# Mutating a minibinder against a CHRD domain

A site made mostly of β-strands poses a double chemical problem: an exposed strand edge needs backbone hydrogen-bond partners, while the sheet's face mixes greasy side chains with polar ones. Here the site belongs to a CHRD domain-containing protein from Rhodocytophaga, and the binder has 64 residues. All structures and binding effects below, however plausible, are computed rather than measured.

Target sequence: MKEKINMITRLSVLVLATLFLNECNKSDDPKPAYPKNVSVAYKVSGTGVSKVTSLSYTNATGGSTSLTDTTIPFSVSFNGTVNVGDDLGLSVLHNNSATGNPFNIKLEIYVDNKLVKTETYEGTSSVIGAIVHFF

Starting binder: QAFAIEAESEEELKEKLKGFLKQMKKANGEEEEEEDEDEDLDEELIRKFKGFFDILKKVFKKNQ

This is the structural model for those sequences.
Amino acid sequence: MKEKINMITRLSVLVLATLFLNECNKSDDPKPAYPKNVSVAYKVSGTGVSKVTSLSYTNATGGSTSLTDTTIPFSVSFNGTVNVGDDLGLSVLHNNSATGNPFNIKLEIYVDNKLVKTETYEGTSSVIGAIVHFF
Amino acid sequence: QAFAIEAESEEELKEKLKGFLKQMKKANGEEEEEEDEDEDLDEELIRKFKGFFDILKKVFKKNQ
Repeated sequence: MKEKINMITRLSVLVLATLFLNECNKSDDPKPAYPKNVSVAYKVSGTGVSKVTSLSYTNATGGSTSLTDTTIPFSVSFNGTVNVGDDLGLSVLHNNSATGNPFNIKLEIYVDNKLVKTETYEGTSSVIGAIVHFF
Repeated sequence: QAFAIEAESEEELKEKLKGFLKQMKKANGEEEEEEDEDEDLDEELIRKFKGFFDILKKVFKKNQ
């Protein structure tokens, strides 16, 4: 007997389009225009899991790099030039069916050493998770 | 932007991913691929996952 079925695609995104209008305070920081050089880092970490089935990220050329059977914690970094509309994506496939052990997996995207996107996936079920940051 | 699919079995995960890919490829004007019926389930899942990442970024970019 299957006890709990999560048949609905879970979206971990809170769409708060109506609430993001008012947090901007004046800042005296000089900001470089695009195109600009940035440092990029991706990190995947967690507990209850030592390897993920597959992992993909946006590489320095703007294309995708995909790895299989990848040990975590995982980290990769590079410098690149970005324009408005360019993406940094990070995704993981964790097939947890063989053991069903409780796990957590955290995905992080850093730009110029600042965390710009993160998400955590927890449970016992297999998961595909992705986060994307746009410039 | 963030996305997640959860499943209790490998087959359920594959079916959910297949459905997502079908919808997104149609929305993006891309051709659907035929299934390889002899492919191992793990290999099929990894292949679909690679395709998922690529199409997800394209769809998100169009909707920016």

The binder's opening strand pairs with the target's strand from S126 to V132. Its first helix touches target I128 and N95, and its second lies across the sheet. Each design mutates the current lead, initially this starting binder.

## A4->L, A7->G, Q64->N

What do A4->L and A7->G in the strand do alongside Q64->N at the tail?

They are predicted to be deleterious. L4 adds target V127 to its contact with Y121, while G7 and N64 keep their predecessors' partners. The contacts leave the loss unexplained, though glycine may loosen the strand.

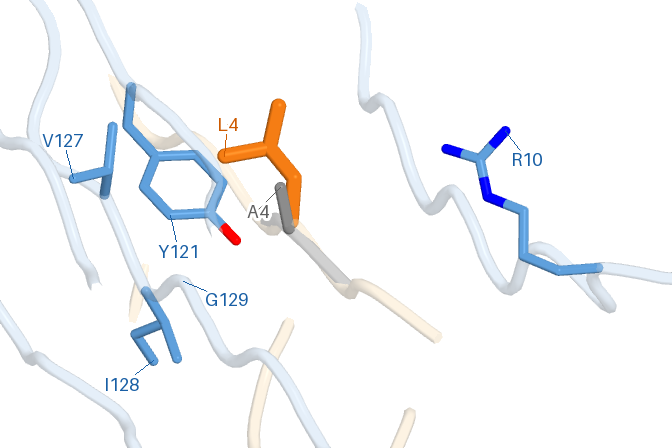
A4->L near target Y121 and V127, with the old side chain gray, the new one orange and target residues blue. In every panel, a dashed line is a polar contact in that particular model; some don't hold up in repeat predictions, and the text doesn't count them.

## A7->S, E10->Q, L17->F

How does A7->S fare with E10->Q and L17->F in the first helix?

The trio is predicted to destabilize the complex. Each position keeps its target partner: S126, N95 and I128, respectively. Binder F49 loses target S56, but no clear cause emerges.

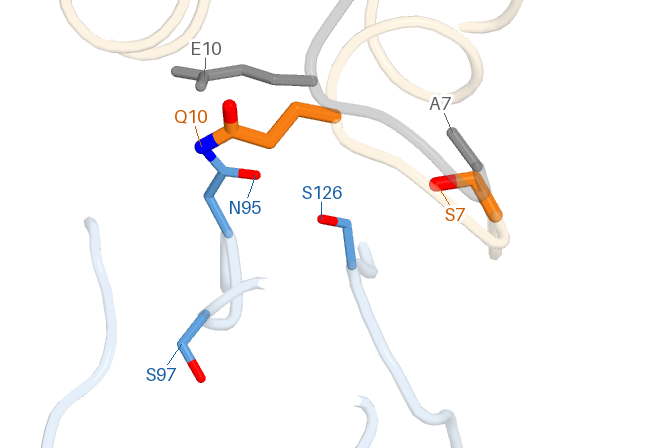
E10->Q and A7->S beside target N95, S97 and S126.

## E12->M, K16->T, L17->D

What if the first helix takes E12->M, K16->T and L17->D?

The effect is predicted to be strongly deleterious, with no reliable binding pose. Of the original residues, only L17 steadily touches the target, at I128. A carboxylate plausibly suits that greasy spot poorly.

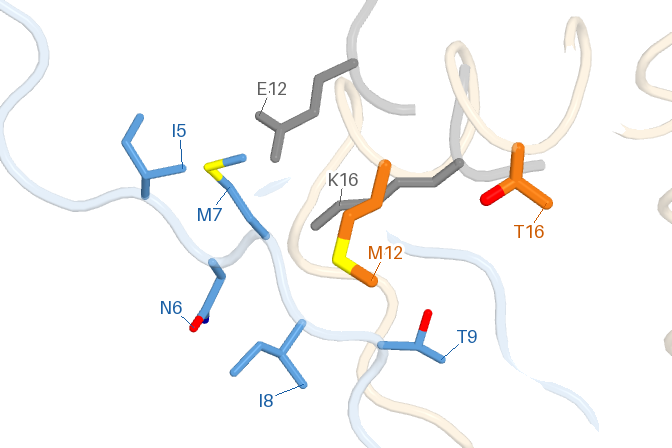
K16->T and E12->M, overlaid on the earlier pose, near target M7, I8 and T9.

## F3->Y, A7->E, I46->Y

What comes of F3->Y and A7->E in the strand, plus I46->Y in the second helix?

Severe destabilization is predicted, and the binder's placement becomes uncertain. In the lead, F3 and A7 pair with the target's backbone, and I46 rests on target T53 and T68. Larger side chains might crowd these places.

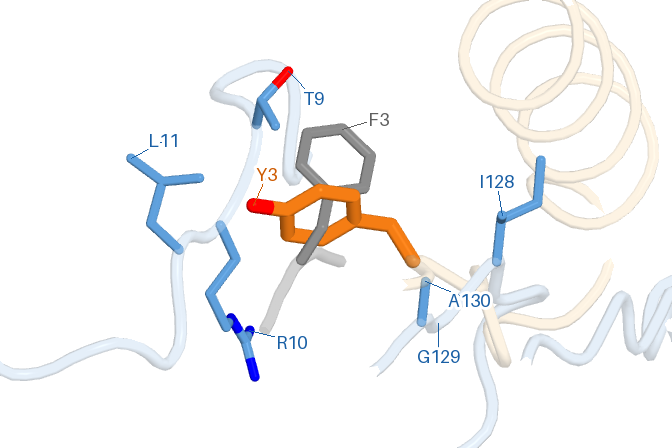
F3->Y, overlaid on the earlier pose, near target L11, I128 and A130.

## A4->R, F60->M

What happens with A4->R in the strand and F60->M in the second helix?

The pair is predicted to be neutral. R4 retains the contact with target Y121, adding a salt bridge to E119 and a hydrogen bond to the T120 backbone. M60 covers target V132 and F134 as phenylalanine did. A gain and a loss could be cancelling.

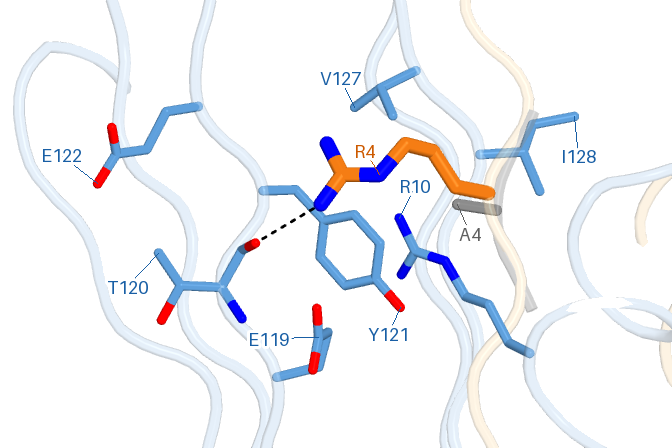
A4->R beside target E119, T120 and Y121.

## A4->R, K14->L

And if A4->R comes with K14->L in the first helix?

This design is predicted to stabilize the complex and becomes the current lead. The long, cationic R4 again reaches target E119 and T120, beyond alanine's contact with Y121. Neither K14 nor L14 steadily touches the target, so leucine may act through the binder's fold. Neither mutation is tested alone.

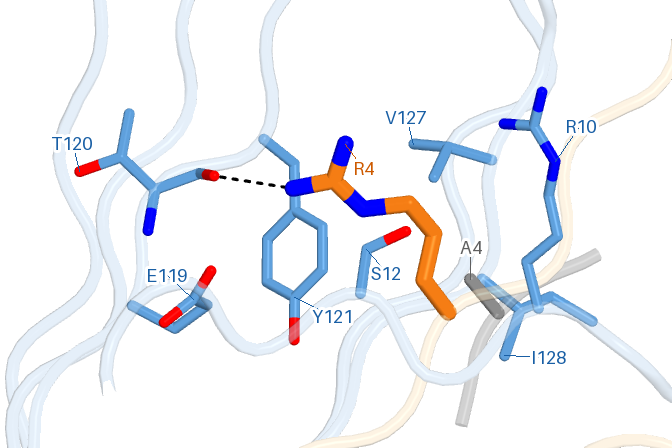
A4->R among target E119, T120, Y121 and V127.

## A2->G, E10->K, L17->F

How does the new lead respond to A2->G, E10->K and L17->F?

These mutations are predicted to be highly deleterious. G2 only grazes target E119, which alanine rested against, and binder Q1 loses its backbone bond to target V132, suggesting a fraying strand. K10 lacks glutamate's hydrogen bonds to target N95 and S97. F17 still meets target I128.

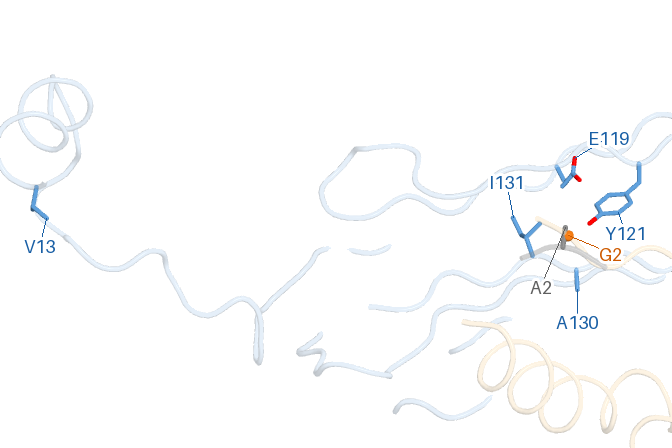
A2->G near target E119, Y121, A130 and I131.

## R4->Q, I46->D, L56->D

What follows from R4->Q with I46->D and L56->D in the second helix?

They are predicted to destabilize the complex greatly, leaving no dependable pose. Glutamine cannot form a salt bridge with target E119. The aspartates put charge where I46 meets target T53 and T68 and where L56 skims target A130, which may be costly to bury.

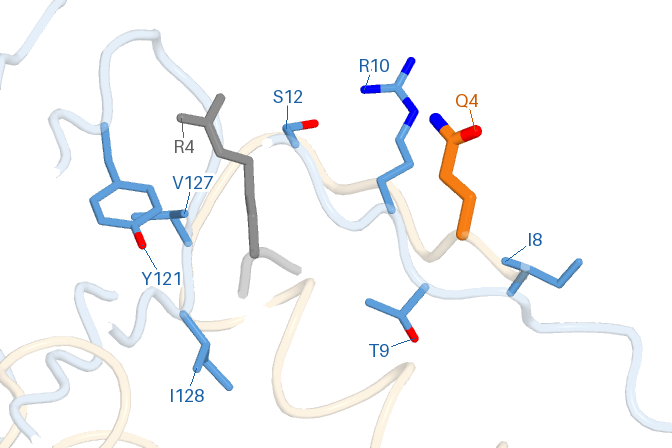
R4->Q, overlaid on the earlier pose, near target Y121 and V127.

## D42->L, K61->R

What do D42->L and K61->R do at opposite ends of the second helix?

Their predicted effect is neutral. Position 42 stays at the interface's fringe. R61 keeps lysine's contact with target F134, and its guanidinium adds a salt bridge to D87 and a hydrogen bond to the G85 backbone. New bonds evidently need not mean a net gain.

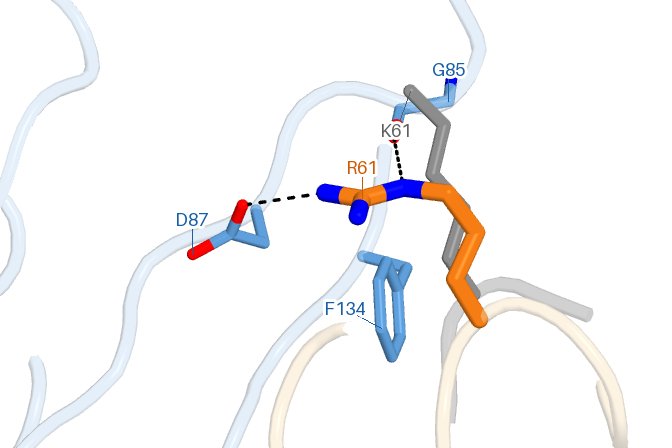
K61->R beside target G85, D87 and F134.

## Q1->N, L45->Q, K57->R

How about Q1->N in the strand with L45->Q and K57->R in the second helix?

A large destabilization is predicted, and the pose shifts. The shorter N1 loses target F134, and polar Q45 gives up leucine's contact with target L93. R57 keeps target D87 and T58 but trades S64 for the G62 backbone. Lost nonpolar packing is a likely contributor.

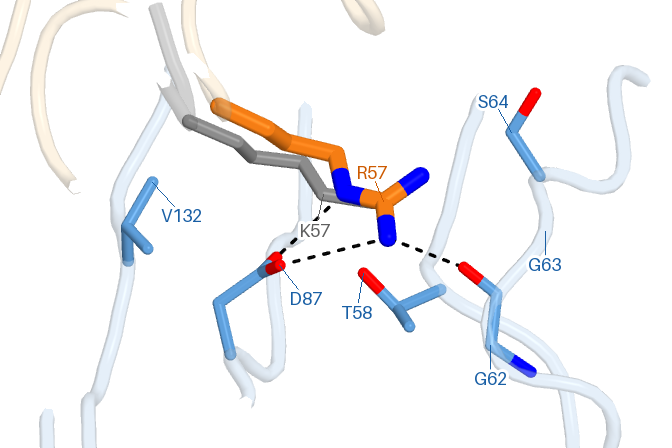
K57->R among target T58, G62, S64 and D87.

## R4->D, K61->E

What results from reversing two charges with R4->D and K61->E?

The reversal is predicted to be severely deleterious, and no trustworthy pose remains. R4 pairs with target E119 in the lead, and position 61 lies near target D87, so repulsion between acids is a reasonable explanation.

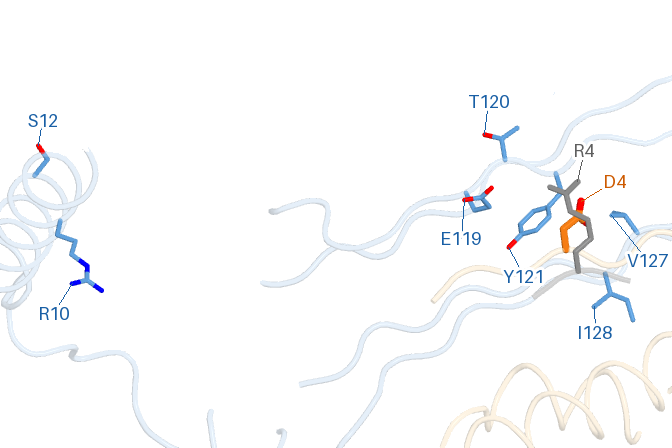
R4->D, overlaid on the earlier pose, near target E119, T120 and Y121.

## K50->V, N63->K

What changes with K50->V and N63->K in the second helix?

This design is predicted to be neutral. Valine touches target S66 as lysine did, suggesting that charge matters little there. Position 63 has no steady target partner either way.

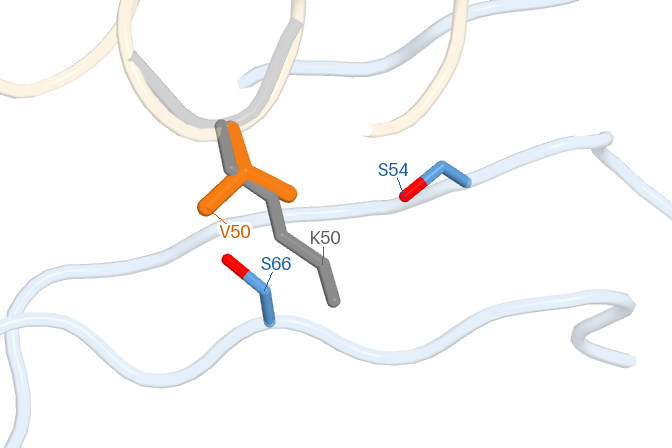
K50->V beside target S54 and S66.

## I46->V, K50->R

How do I46->V and K50->R, a helical turn apart, compare with the lead?

Predicted stability is about unchanged. The smaller V46 only brushes target T53 and T68, where isoleucine sat snugly, and R50 keeps target S66. This edge seems to tolerate conservative changes.

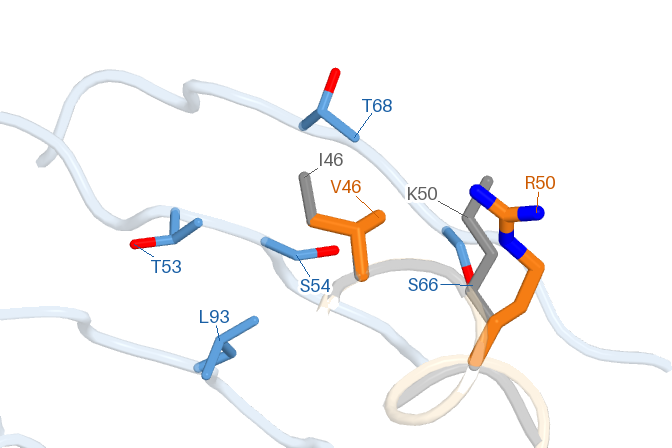
I46->V and K50->R near target T53, S66 and T68.

## A2->L, Q23->F, I46->M

What is the effect of A2->L, Q23->F and I46->M, spread over the strand and both helices?

It is predicted to be very deleterious, with no credible docking. In the lead, A2 touches target E119, I46 touches target T53 and T68, and Q23 has no steady partner. Leucine may crowd the strand pairing, but the cause is unresolved.

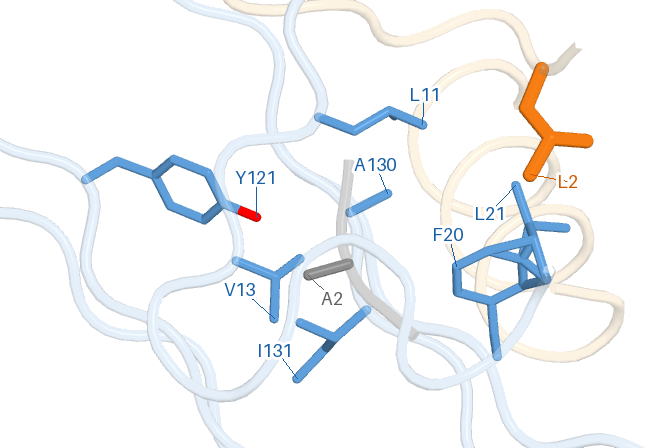
A2->L, overlaid on the earlier pose, near target Y121, A130 and I131.

## F3->A, D42->L, F49->H

What happens when F3->A joins D42->L and F49->H?

The complex is predicted to be greatly destabilized, and its pose is unsettled. Alanine removes the ring that meets target L11, while position 42 is peripheral. F49 spans target S54 to S56, S91 to L93 and I128, a broad patch that smaller, polar histidine probably fills poorly.

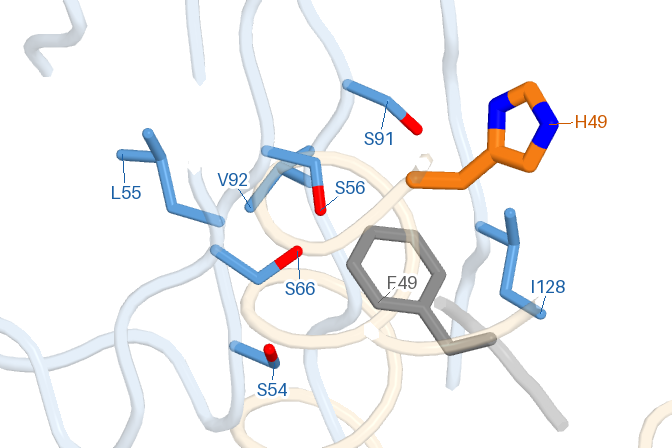
F49->H, overlaid on the earlier pose, near target L55, V92 and I128.

## L13->M, L17->D

What do L13->M and L17->D do in the first helix?

They are predicted to be strongly deleterious. Both leucines lean on target I128 in the lead. M13 extends to target S126 and V127 as well, while D17 sets a charge against I128. As in the earlier design with D17, shielding that charge from water may be the cost.

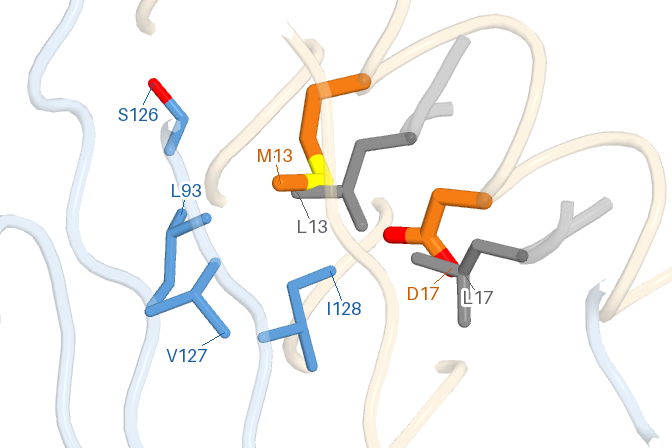
L13->M and L17->D near target S126, V127 and I128.

## A7->L, E8->Q

How do A7->L and E8->Q fare where the strand becomes a loop?

The prediction is sharp destabilization, without a well-defined pose. In the lead, A7 bonds to the backbone of target S126 and E8 hydrogen-bonds to target S125. Leucine may be too bulky here, although glycine and serine also appear in deleterious designs.

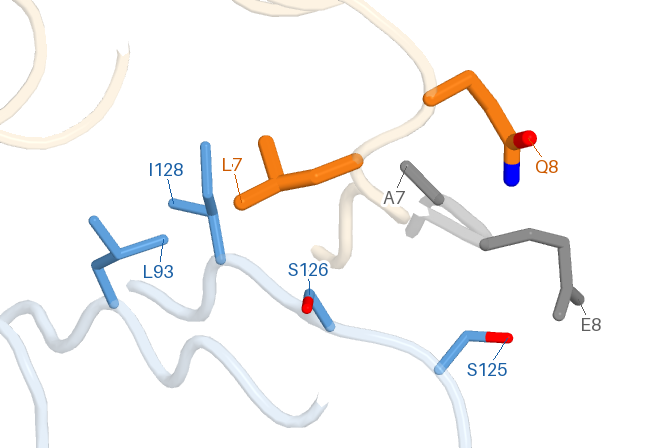
A7->L and E8->Q, overlaid on the earlier pose, near target S125 and S126.

## F3->A, E8->K, K61->R

What if F3->A is combined with E8->K and K61->R?

The combination is predicted to be beneficial and becomes the current lead. A3 loses target L11 but keeps its backbone bonds to Y121 and A130, so the ring appears dispensable. R61 again adds target G85 and D87. K8 drops the hydrogen bond to target S125, and R4 loses its salt bridge to target E119. These mixed changes single out no one mutation.

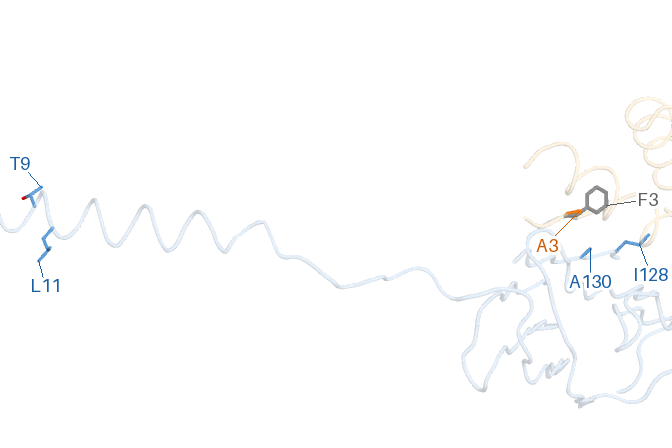
F3->A near target L11, I128 and A130.

## A2->P, F20->A, F49->H

How does this lead respond to A2->P, F20->A and F49->H?

The set is predicted to destabilize the complex severely, with no reliable pose. A2 only skims the target, but proline could distort the strand. F20 has no steady target contact and may support the binder's core. Histidine again replaces the broadly packed F49 ring.

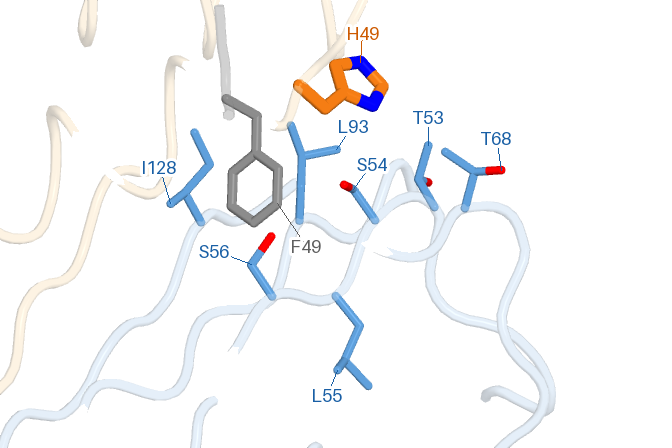
F49->H, overlaid on the earlier pose, near target L55, L93 and I128.

## What the target wants

The best design carries F3->A, A4->R, E8->K, K14->L and K61->R. It is predicted to form a far more stable complex than the start, and its interface is modelled with confidence.

Final binder: QAARIEAKSEEELLEKLKGFLKQMKKANGEEEEEEDEDEDLDEELIRKFKGFFDILKKVFRKNQ

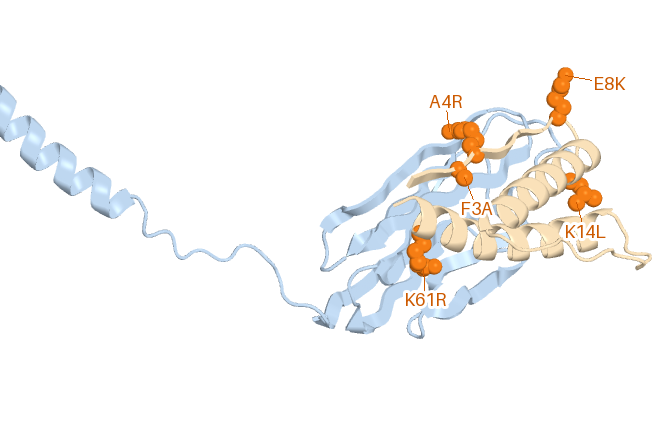
The final complex, with the target pale blue, the binder pale orange and side chains that differ from the start as orange spheres.

The predictions favor a binder strand whose positions 1, 3, 5 and 7 bond to the backbone of target V132, A130, I128 and S126, with alanine at 2 and 7. They favor nonpolar L13, L17 and L45 against target I128 and L93, and aromatic F49, F52 and F53 across the sheet, though the last two are never varied. Binder F60 covers target V132 and F134, where methionine also fits.

Around this core, they favor binder E10 by target N95, R4 by target Y121, and K57 and R61 by target D87. Binder position 50 appears permissive.

Since mutations always come in groups, the warnings are inferences. The predictions disfavor designs with acids at binder positions 4, 17, 46, 56 or 61, polar replacements for L45 or F49, and glycine, proline or bulky side chains in place of A2 or A7.